The target is a DUF6894 domain-containing protein from Rhizobium sp. NFR07, or possibly one domain of it.

Target sequence: MQIFHFNVIYPNKIIPDLEGSAFSDHADAQREAFRSLCSIVANDVEKGRRIEVRQIDVLAPDGSKLHSVTLAELITAVVPFDDDLFFSEVAEQLTRTGELDA

Starting binder, a 79-residue minibinder: QSFEEALEKMSLRQLNFELSGFLPVAELASAIIKYLKAAKAAGEDPEILSKMIEKFEKAKSENLKAISLIEKAIEKKQN

Co-folded model of the target and the binder:
Amino acid sequence: MQIFHFNVIYPNKIIPDLEGSAFSDHADAQREAFRSLCSIVANDVEKGRRIEVRQIDVLAPDGSKLHSVTLAELITAVVPFDDDLFFSEVAEQLTRTGELDA
Amino acid sequence: QSFEEALEKMSLRQLNFELSGFLPVAELASAIIKYLKAAKAAGEDPEILSKMIEKFEKAKSENLKAISLIEKAIEKKQN
């Protein structure tokens, strides 16, 4: 078991994970970061809020960055066989500065 | 080798790890589809949004099929 830290990155702030969580290896920690970012984005989208979160950084106990899960990685995981233009249009639609008027 | 053949060779730990990757993707796809449909209903460019919705719905369907196959493989190894 190793302790990993998950810092949530916004354009104008960072929410640090000071306590951390224990995982068997890097792959388990990276999967949890992926799941966590998916949850944040899905919750904001479901509530009609703009997506402000940019990424989650996975840090080792010594503070070194092991991996960053980004919005681009999430979209690619959902639609892995599309081109860069489609991806850019989706990313822009989901990260627009204005809220969706429902 | 096919996805189904690969699943048959995996341990329960590997199968649960794979499942943990697919489940969040299905949930995210559902949320994105809902968002895009709301934008289309609000009068945003319906041609572009319809194309996006179609692609995400297809991707979600394929993701759910993968989840079903993984769940079947898990159940098979528990019997």

The site is mostly helical. Its nonpolar surface includes the target's Phe34, Cys38, Ala42, Val45, Val78, Phe86 and Val90, accompanied by polar residues such as Asp28, Arg31, Glu46, Glu89 and Gln93. The binder meets it with its second and third helices and the loop between them. All structures and outcomes here come from computation, not from experiment.

## Candidate 1: V25M and A31K

With V25M and A31K, the design ranks far worse than the start. On the binder's second helix, Val25 rests against target Phe34, Ala77 and Val78, and Ala31 against target Ala42 and Val45. Both replacements are longer, but the model cannot place this variant reliably, so there are no new contacts to explain the result. The start remains the running best.

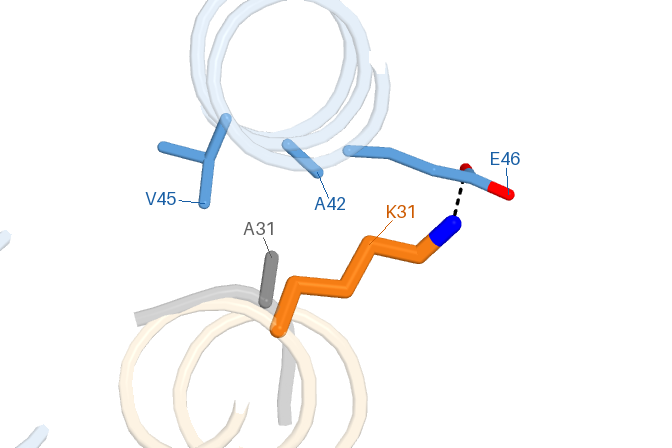
A31K beside target Ala42, Val45 and Glu46, with the old side chain gray, the new one orange and target residues blue. Throughout, dashed lines are the polar contacts of just the one model drawn; the description keeps to bonds found in a majority of the models.

## Candidate 2: A31K, K55R and N63H

Combining A31K, K55R and N63H gives a predicted gain. Binder Lys31 keeps alanine's contact with target Ala42 and reaches target Glu46 to form a salt bridge. On the third helix, Arg55 preserves lysine's contacts with target Asp82 and Phe86 and adds Val79, while His63 brushes target Ala77 and Val78. The new charge pair is a plausible contributor, though no mutation is isolated. All three carry forward.

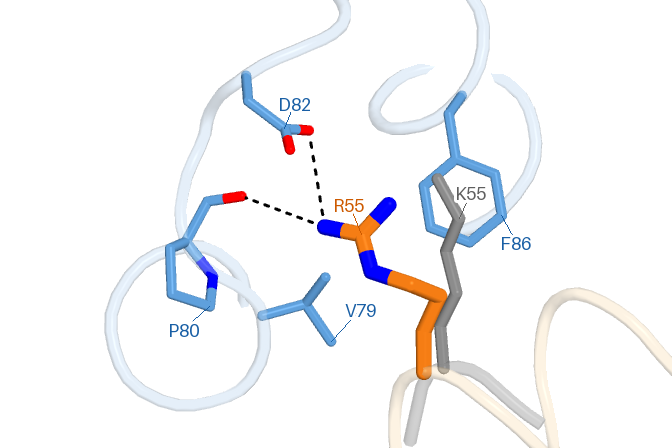
K55R with target Val79, Pro80, Asp82 and Phe86.

## Candidate 3: L49R and A59K

The third-helix mutations L49R and A59K are expected to hurt. Binder Leu49 lies against target Gln93, whereas arginine there finds no lasting partner. Binder Ala59 only grazes target Val78; lysine packs against it and hydrogen-bonds to the backbone of target Ala77. Those additions may not repay the loss of leucine's packing and of the contact between binder Val25 and target Ala77. Candidate 2 stays the running best.

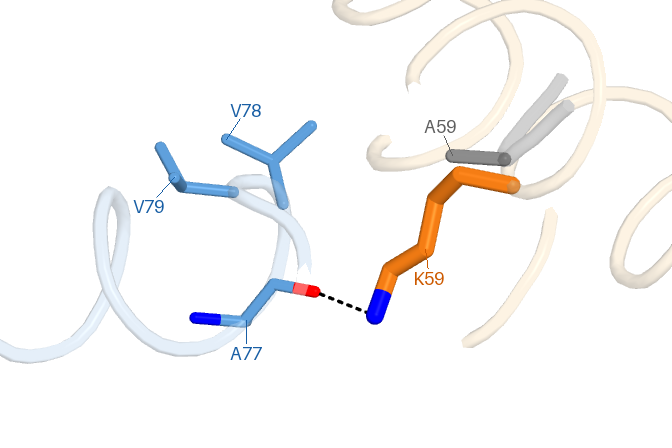
A59K with target Ala77, Val78 and Val79.

## Candidate 4: P24K and Y35F

P24K with Y35F brings a large predicted loss, and neither is kept. In the running best, binder Pro24 sits against target Arg35 and Cys38, while binder Tyr35 touches target Val45 and hydrogen-bonds to Gln93. Lysine puts a flexible, charged chain in place of a compact ring, and phenylalanine removes a hydroxyl. With no dependable structure, either could be responsible.

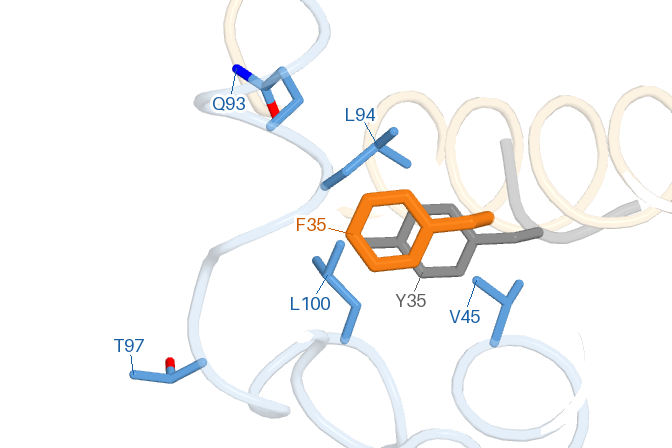
Y35F with target Val45, Gln93, Leu94, Thr97 and Leu100.

## Candidate 5: V25D and Y35Q

The modelled interaction gets much weaker with V25D and Y35Q. Aspartate brings a charge to the nonpolar patch of target Phe34, Ala77 and Val78, where shedding its water would probably be costly. Glutamine gives up the binder ring that covers target Val45. These are inferences from the old contacts, since the variant's placement is uncertain. Both are dropped.

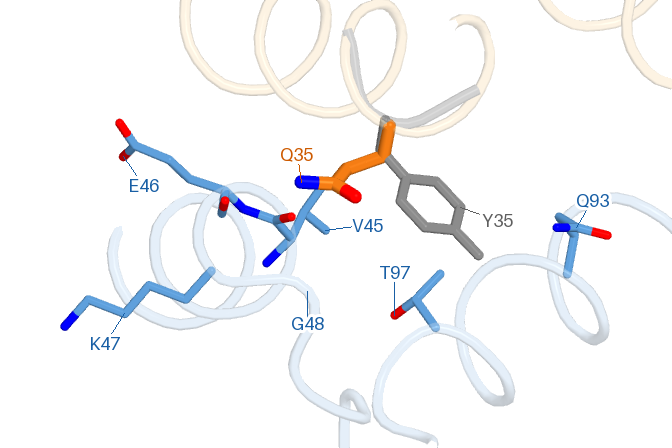
Y35Q, laid onto the earlier design's pose, with target Val45, Glu46, Lys47, Gly48, Gln93 and Thr97.

## Candidate 6: R13K, F17K and M52L

R13K, F17K and M52L together rank far worse, leaving the running best unchanged. Binder Arg13 pairs with target Asp28, Phe17 lies against target Ala27 and Arg31, and Met52 spans target Phe86, Glu89, Val90 and Gln93. No reliable arrangement emerges for the variant. Lysine at binder position 17 might be repelled by target Arg31, and branched leucine may fit less readily than flexible methionine.

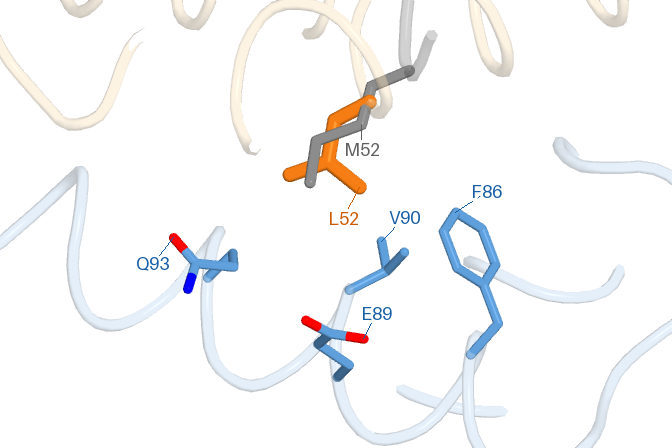
M52L with target Phe86, Glu89, Val90 and Gln93.

## Candidate 7: L28M and F56Y

L28M and F56Y are expected to hurt badly. Binder Leu28 nestles among target Val41, Ala42, Leu74 and Val78, and binder Phe56 meets target Val78, Val79 and Val90. Both swaps look conservative, but methionine changes the shape and tyrosine adds a hydroxyl among nonpolar neighbours. The model settles on no trustworthy complex, so a poor fit is only a guess. Neither carries forward.

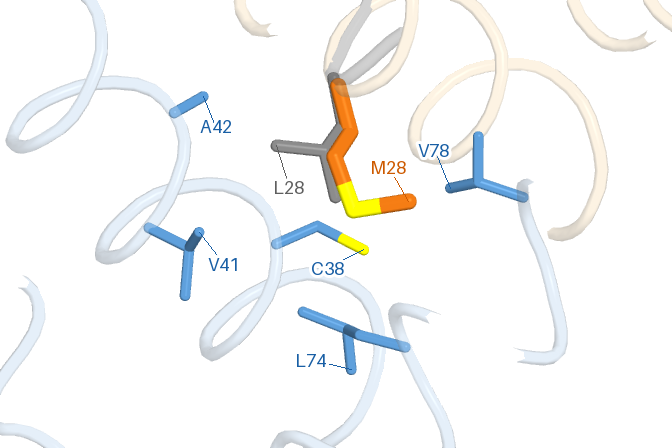
L28M, laid onto the earlier design's pose, with target Cys38, Val41, Ala42, Leu74 and Val78.

## Candidate 8: A39L and R55K

A large predicted loss follows A39L and R55K. Binder Ala39 only skims target Gln93, and leucine reaches target Leu100. Binder Lys55 retains target Phe86 but loses arginine's contacts with Val79 and Asp82. Hydrogen bonds from binder Tyr35 and Glu44 to target Gln93 also disappear. Lysine did pair with target Asp82 in the starting design, so the larger leucine may be disturbing the fit. Both are discarded.

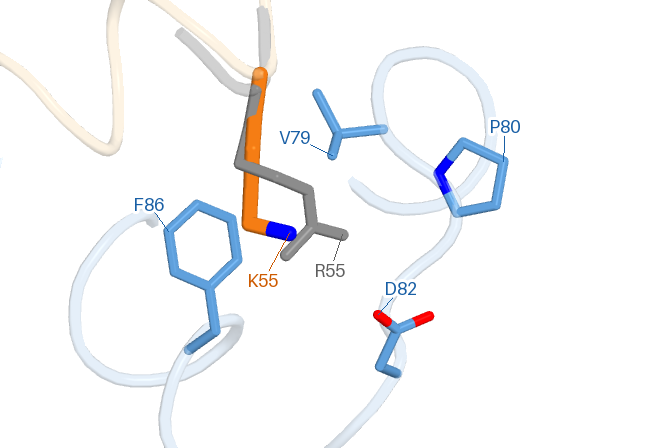
R55K with target Val79, Pro80, Asp82 and Phe86.

## Candidate 9: S20E, K31V and Y35R

With S20E, K31V and Y35R, the design ranks much worse and is set aside. Binder Ser20 hydrogen-bonds to target Arg31, and glutamate, though complementary in charge, needs more room. Valine cannot reproduce binder Lys31's salt bridge to target Glu46, and arginine replaces the ring against target Val45 with a charged chain. The predicted structure is too uncertain to separate these possible costs.

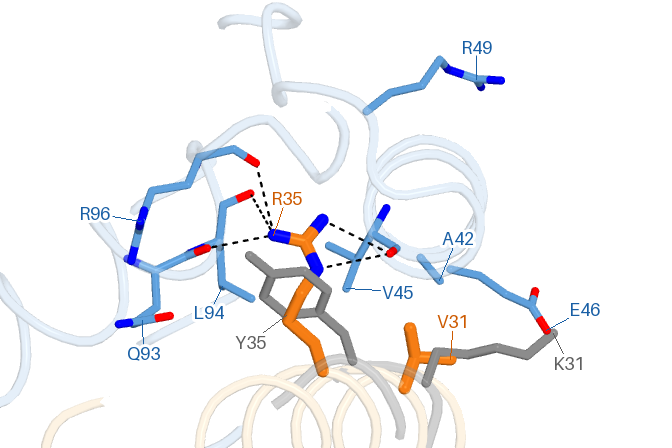
Y35R and K31V with target Ala42, Val45, Glu46, Arg49, Gln93, Leu94 and Arg96.

## Candidate 10: V25M and K51R

V25M and K51R strengthen the modelled interaction. Binder Met25 covers the same target residues as valine, Phe34, Ala77 and Val78, keeping that patch nonpolar. On the third helix, Lys51 hardly reaches target Phe86, whereas Arg51 forms a salt bridge with target Glu89. Binder Leu28 also picks up target Cys38. This becomes the running best.

It contains both mutations from candidate 1, now in a different sequence context. The contacts do not explain that earlier result, which warns against condemning a residue on one combination.

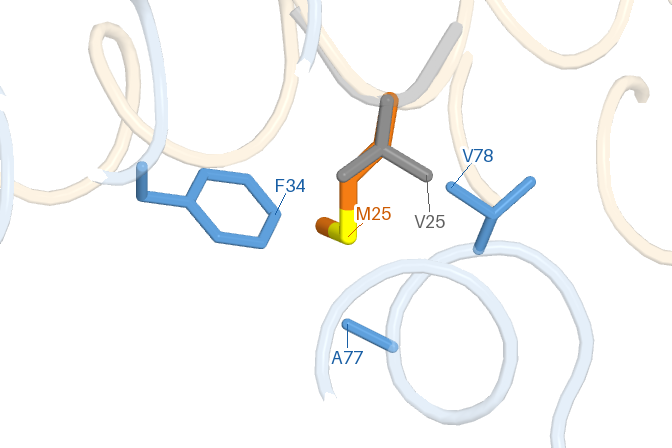
V25M with target Phe34, Ala77 and Val78.

## Candidate 11: K31E and Y35K

K31E plus Y35K is expected to hurt severely, so candidate 10 stands. Glutamate reverses the binder charge facing target Glu46, probably turning attraction into repulsion. Lysine removes binder Tyr35's ring from target Val45 and Leu94, along with its hydrogen bond to the backbone of target Gln93. The variant has no credible placement in which to check either idea.

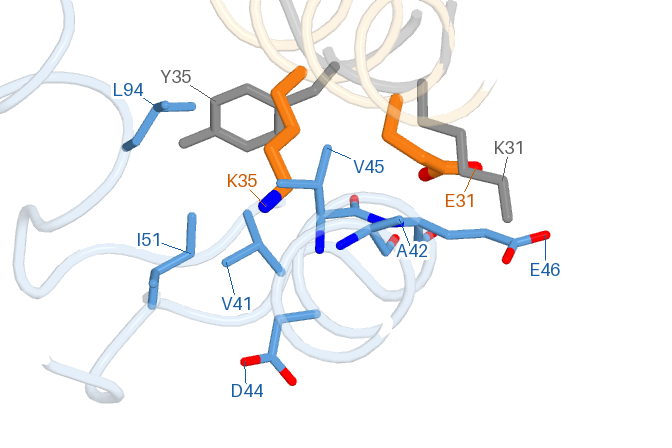
Y35K and K31E, laid onto the earlier design's pose, with target Val41, Ala42, Asp44, Val45, Glu46, Ile51 and Leu94.

## Candidate 12: F17Y, G21S and F56Y

F17Y, G21S and F56Y produce a steep predicted loss and are not retained. Each adds a hydroxyl and some bulk. Binder Phe17 lies on target Ala27 and Arg31, Gly21 just touches target Arg31 and Phe34, and Phe56 sits among target Val78, Val79, Phe86 and Val90. Crowding or a buried hydroxyl could be at fault, but the structure is unreliable. F56Y again has companions, so its own effect remains unknown.

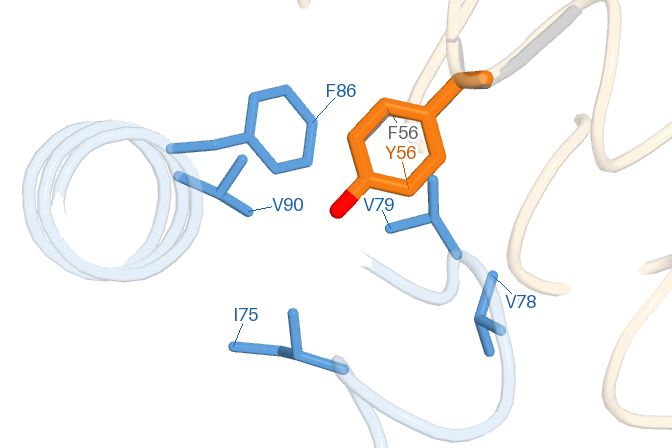
F56Y, laid onto the earlier design's pose, with target Ile75, Val78, Val79, Phe86 and Val90.

## Candidate 13: I32H, E44Y and M52Q

The modelled interaction weakens sharply with I32H, E44Y and M52Q. Histidine and glutamine introduce polarity where binder Ile32 meets target Val45 and Leu94 and binder Met52 meets target Phe86 and Val90. In the binder's loop, tyrosine removes the charge that pairs Glu44 with target Arg96. Poorer nonpolar packing is a reasonable suspicion, although the model offers no firm placement. The running best is unchanged.

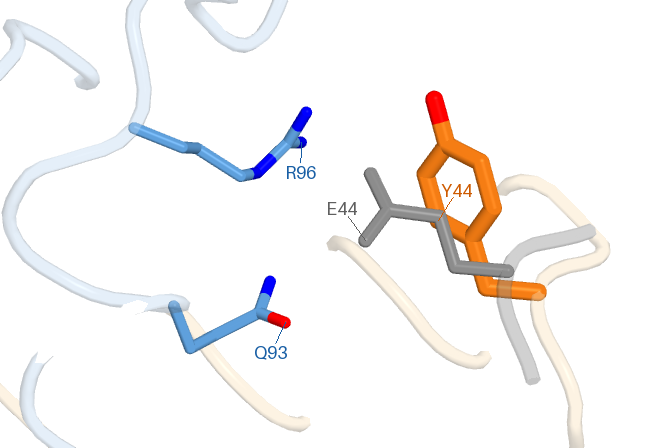
E44Y, laid onto the earlier design's pose, with target Gln93 and Arg96.

## Candidate 14: E18P and R55E

E18P and R55E rank far worse, and both are dropped. Binder Glu18 makes only glancing contact with target Arg31, but proline can disrupt the second helix by removing a backbone hydrogen-bond donor. Binder Arg55 rests on target Phe86, and glutamate would put a negative charge near target Asp82 and Asp83. Either could explain why no convincing complex is predicted.

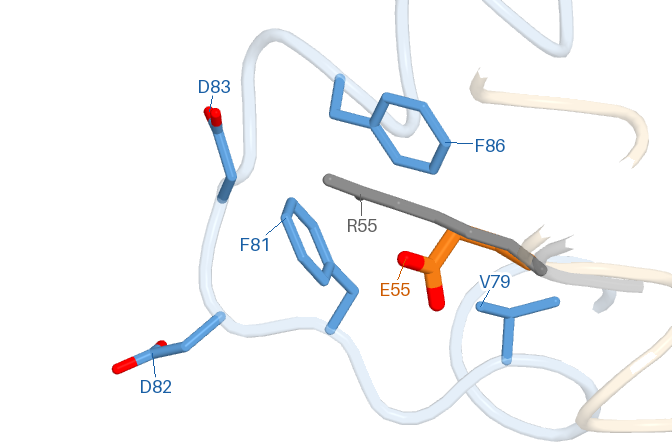
R55E with target Val79, Phe81, Asp82, Asp83 and Phe86.

## Candidate 15: K9Q and I48K

K9Q and I48K are expected to help. Position 9, on the binder's first helix, makes no consistent target contact with either residue. On the third helix, Ile48 scarcely meets target Glu89, whereas Lys48 lies along it and hydrogen-bonds to target Gln93. A long chain with a charged tip seems suited to this polar edge, though I48K is not tested alone. Binder Tyr35 loses its hydrogen bond to the target backbone, and Glu44 its salt bridge to target Arg96, suggesting neither is essential. Both mutations join the running best.

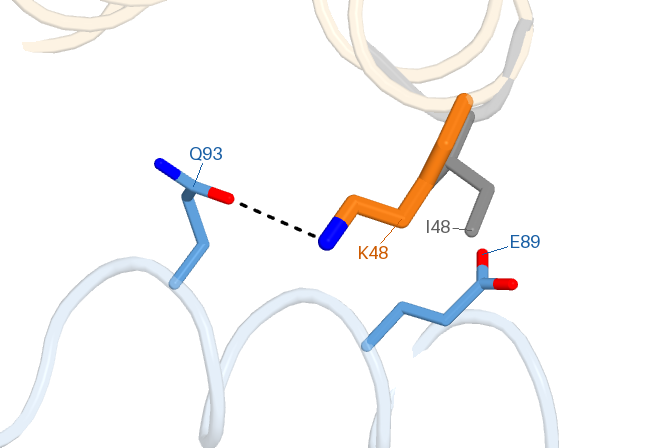
I48K with target Glu89 and Gln93.

## Candidate 16: R13N, F17H and E44D

R13N, F17H and E44D give a large predicted loss. Binder Arg13 forms salt bridges with target Asp25 and Asp28, which short, neutral asparagine gives up. His17 keeps only a trace of phenylalanine's contact with target Arg31, and binder Ser20 and Pro24 lose contacts too. Binder Asp44 exchanges a hydrogen bond to target Gln93 for a salt bridge to Arg96, apparently too little to offset the loosening along the second helix. None is kept.

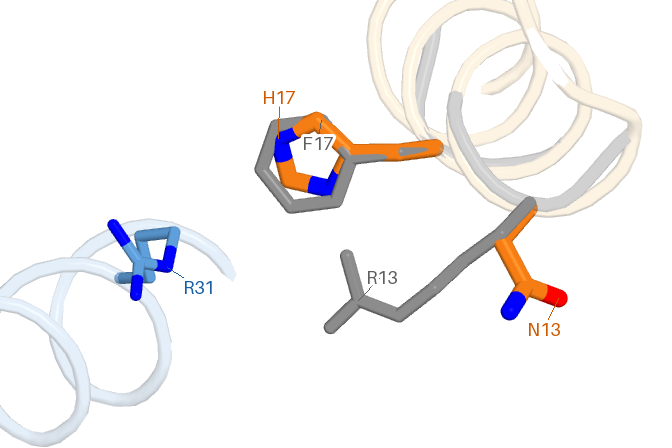
F17H and R13N beside target Arg31, with the old binder laid onto the new pose.

## What this target wants

Candidate 15 is the best design overall. It carries K9Q, V25M, A31K, I48K, K51R, K55R and N63H, ranks far better than the start, and has a confidently predicted interface.

Final sequence: QSFEEALEQMSLRQLNFELSGFLPMAELASKIIKYLKAAKAAGEDPEKLSRMIERFEKAKSEHLKAISLIEKAIEKKQN

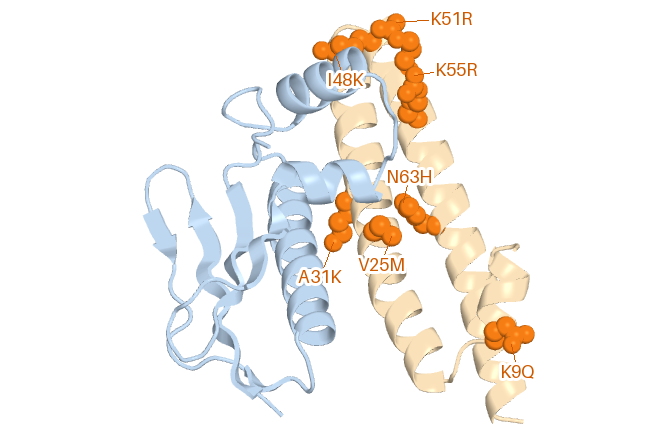
The whole final complex, with the target pale blue, the binder pale orange and side chains that differ from the start as orange spheres.

The predictions favor a nonpolar centre. Binder Pro24, Met25, Leu28, Ile32 and Tyr35 cover the surface running from target Phe34 and Val78 to Val45 and Leu94, while binder Met52 and Phe56 cover target Phe86 and Val90. Every variant replacing Tyr35 ranks far worse. Because its hydrogen bonds come and go, the ring may be what matters, although even phenylalanine fares badly alongside P24K.

Around that centre, the predictions favor long, positive side chains that reach the target's acidic residues: binder Arg13 to Asp25 and Asp28, Lys31 to Glu46, Lys48 and Arg51 to Glu89, and Arg55 to Asp82 or, in the final model, Asp83. They also favor keeping binder Phe17 and Ser20 against target Arg31, and binder Leu49 against target Gln93.

The changes to avoid, according to the models, are polar or charged groups in the centre, acids at binder positions 31 and 55, proline at position 18, and positive charges with no partner. Since mutations always come in groups here, these preferences are inferred from combinations and remain unproven for any single position.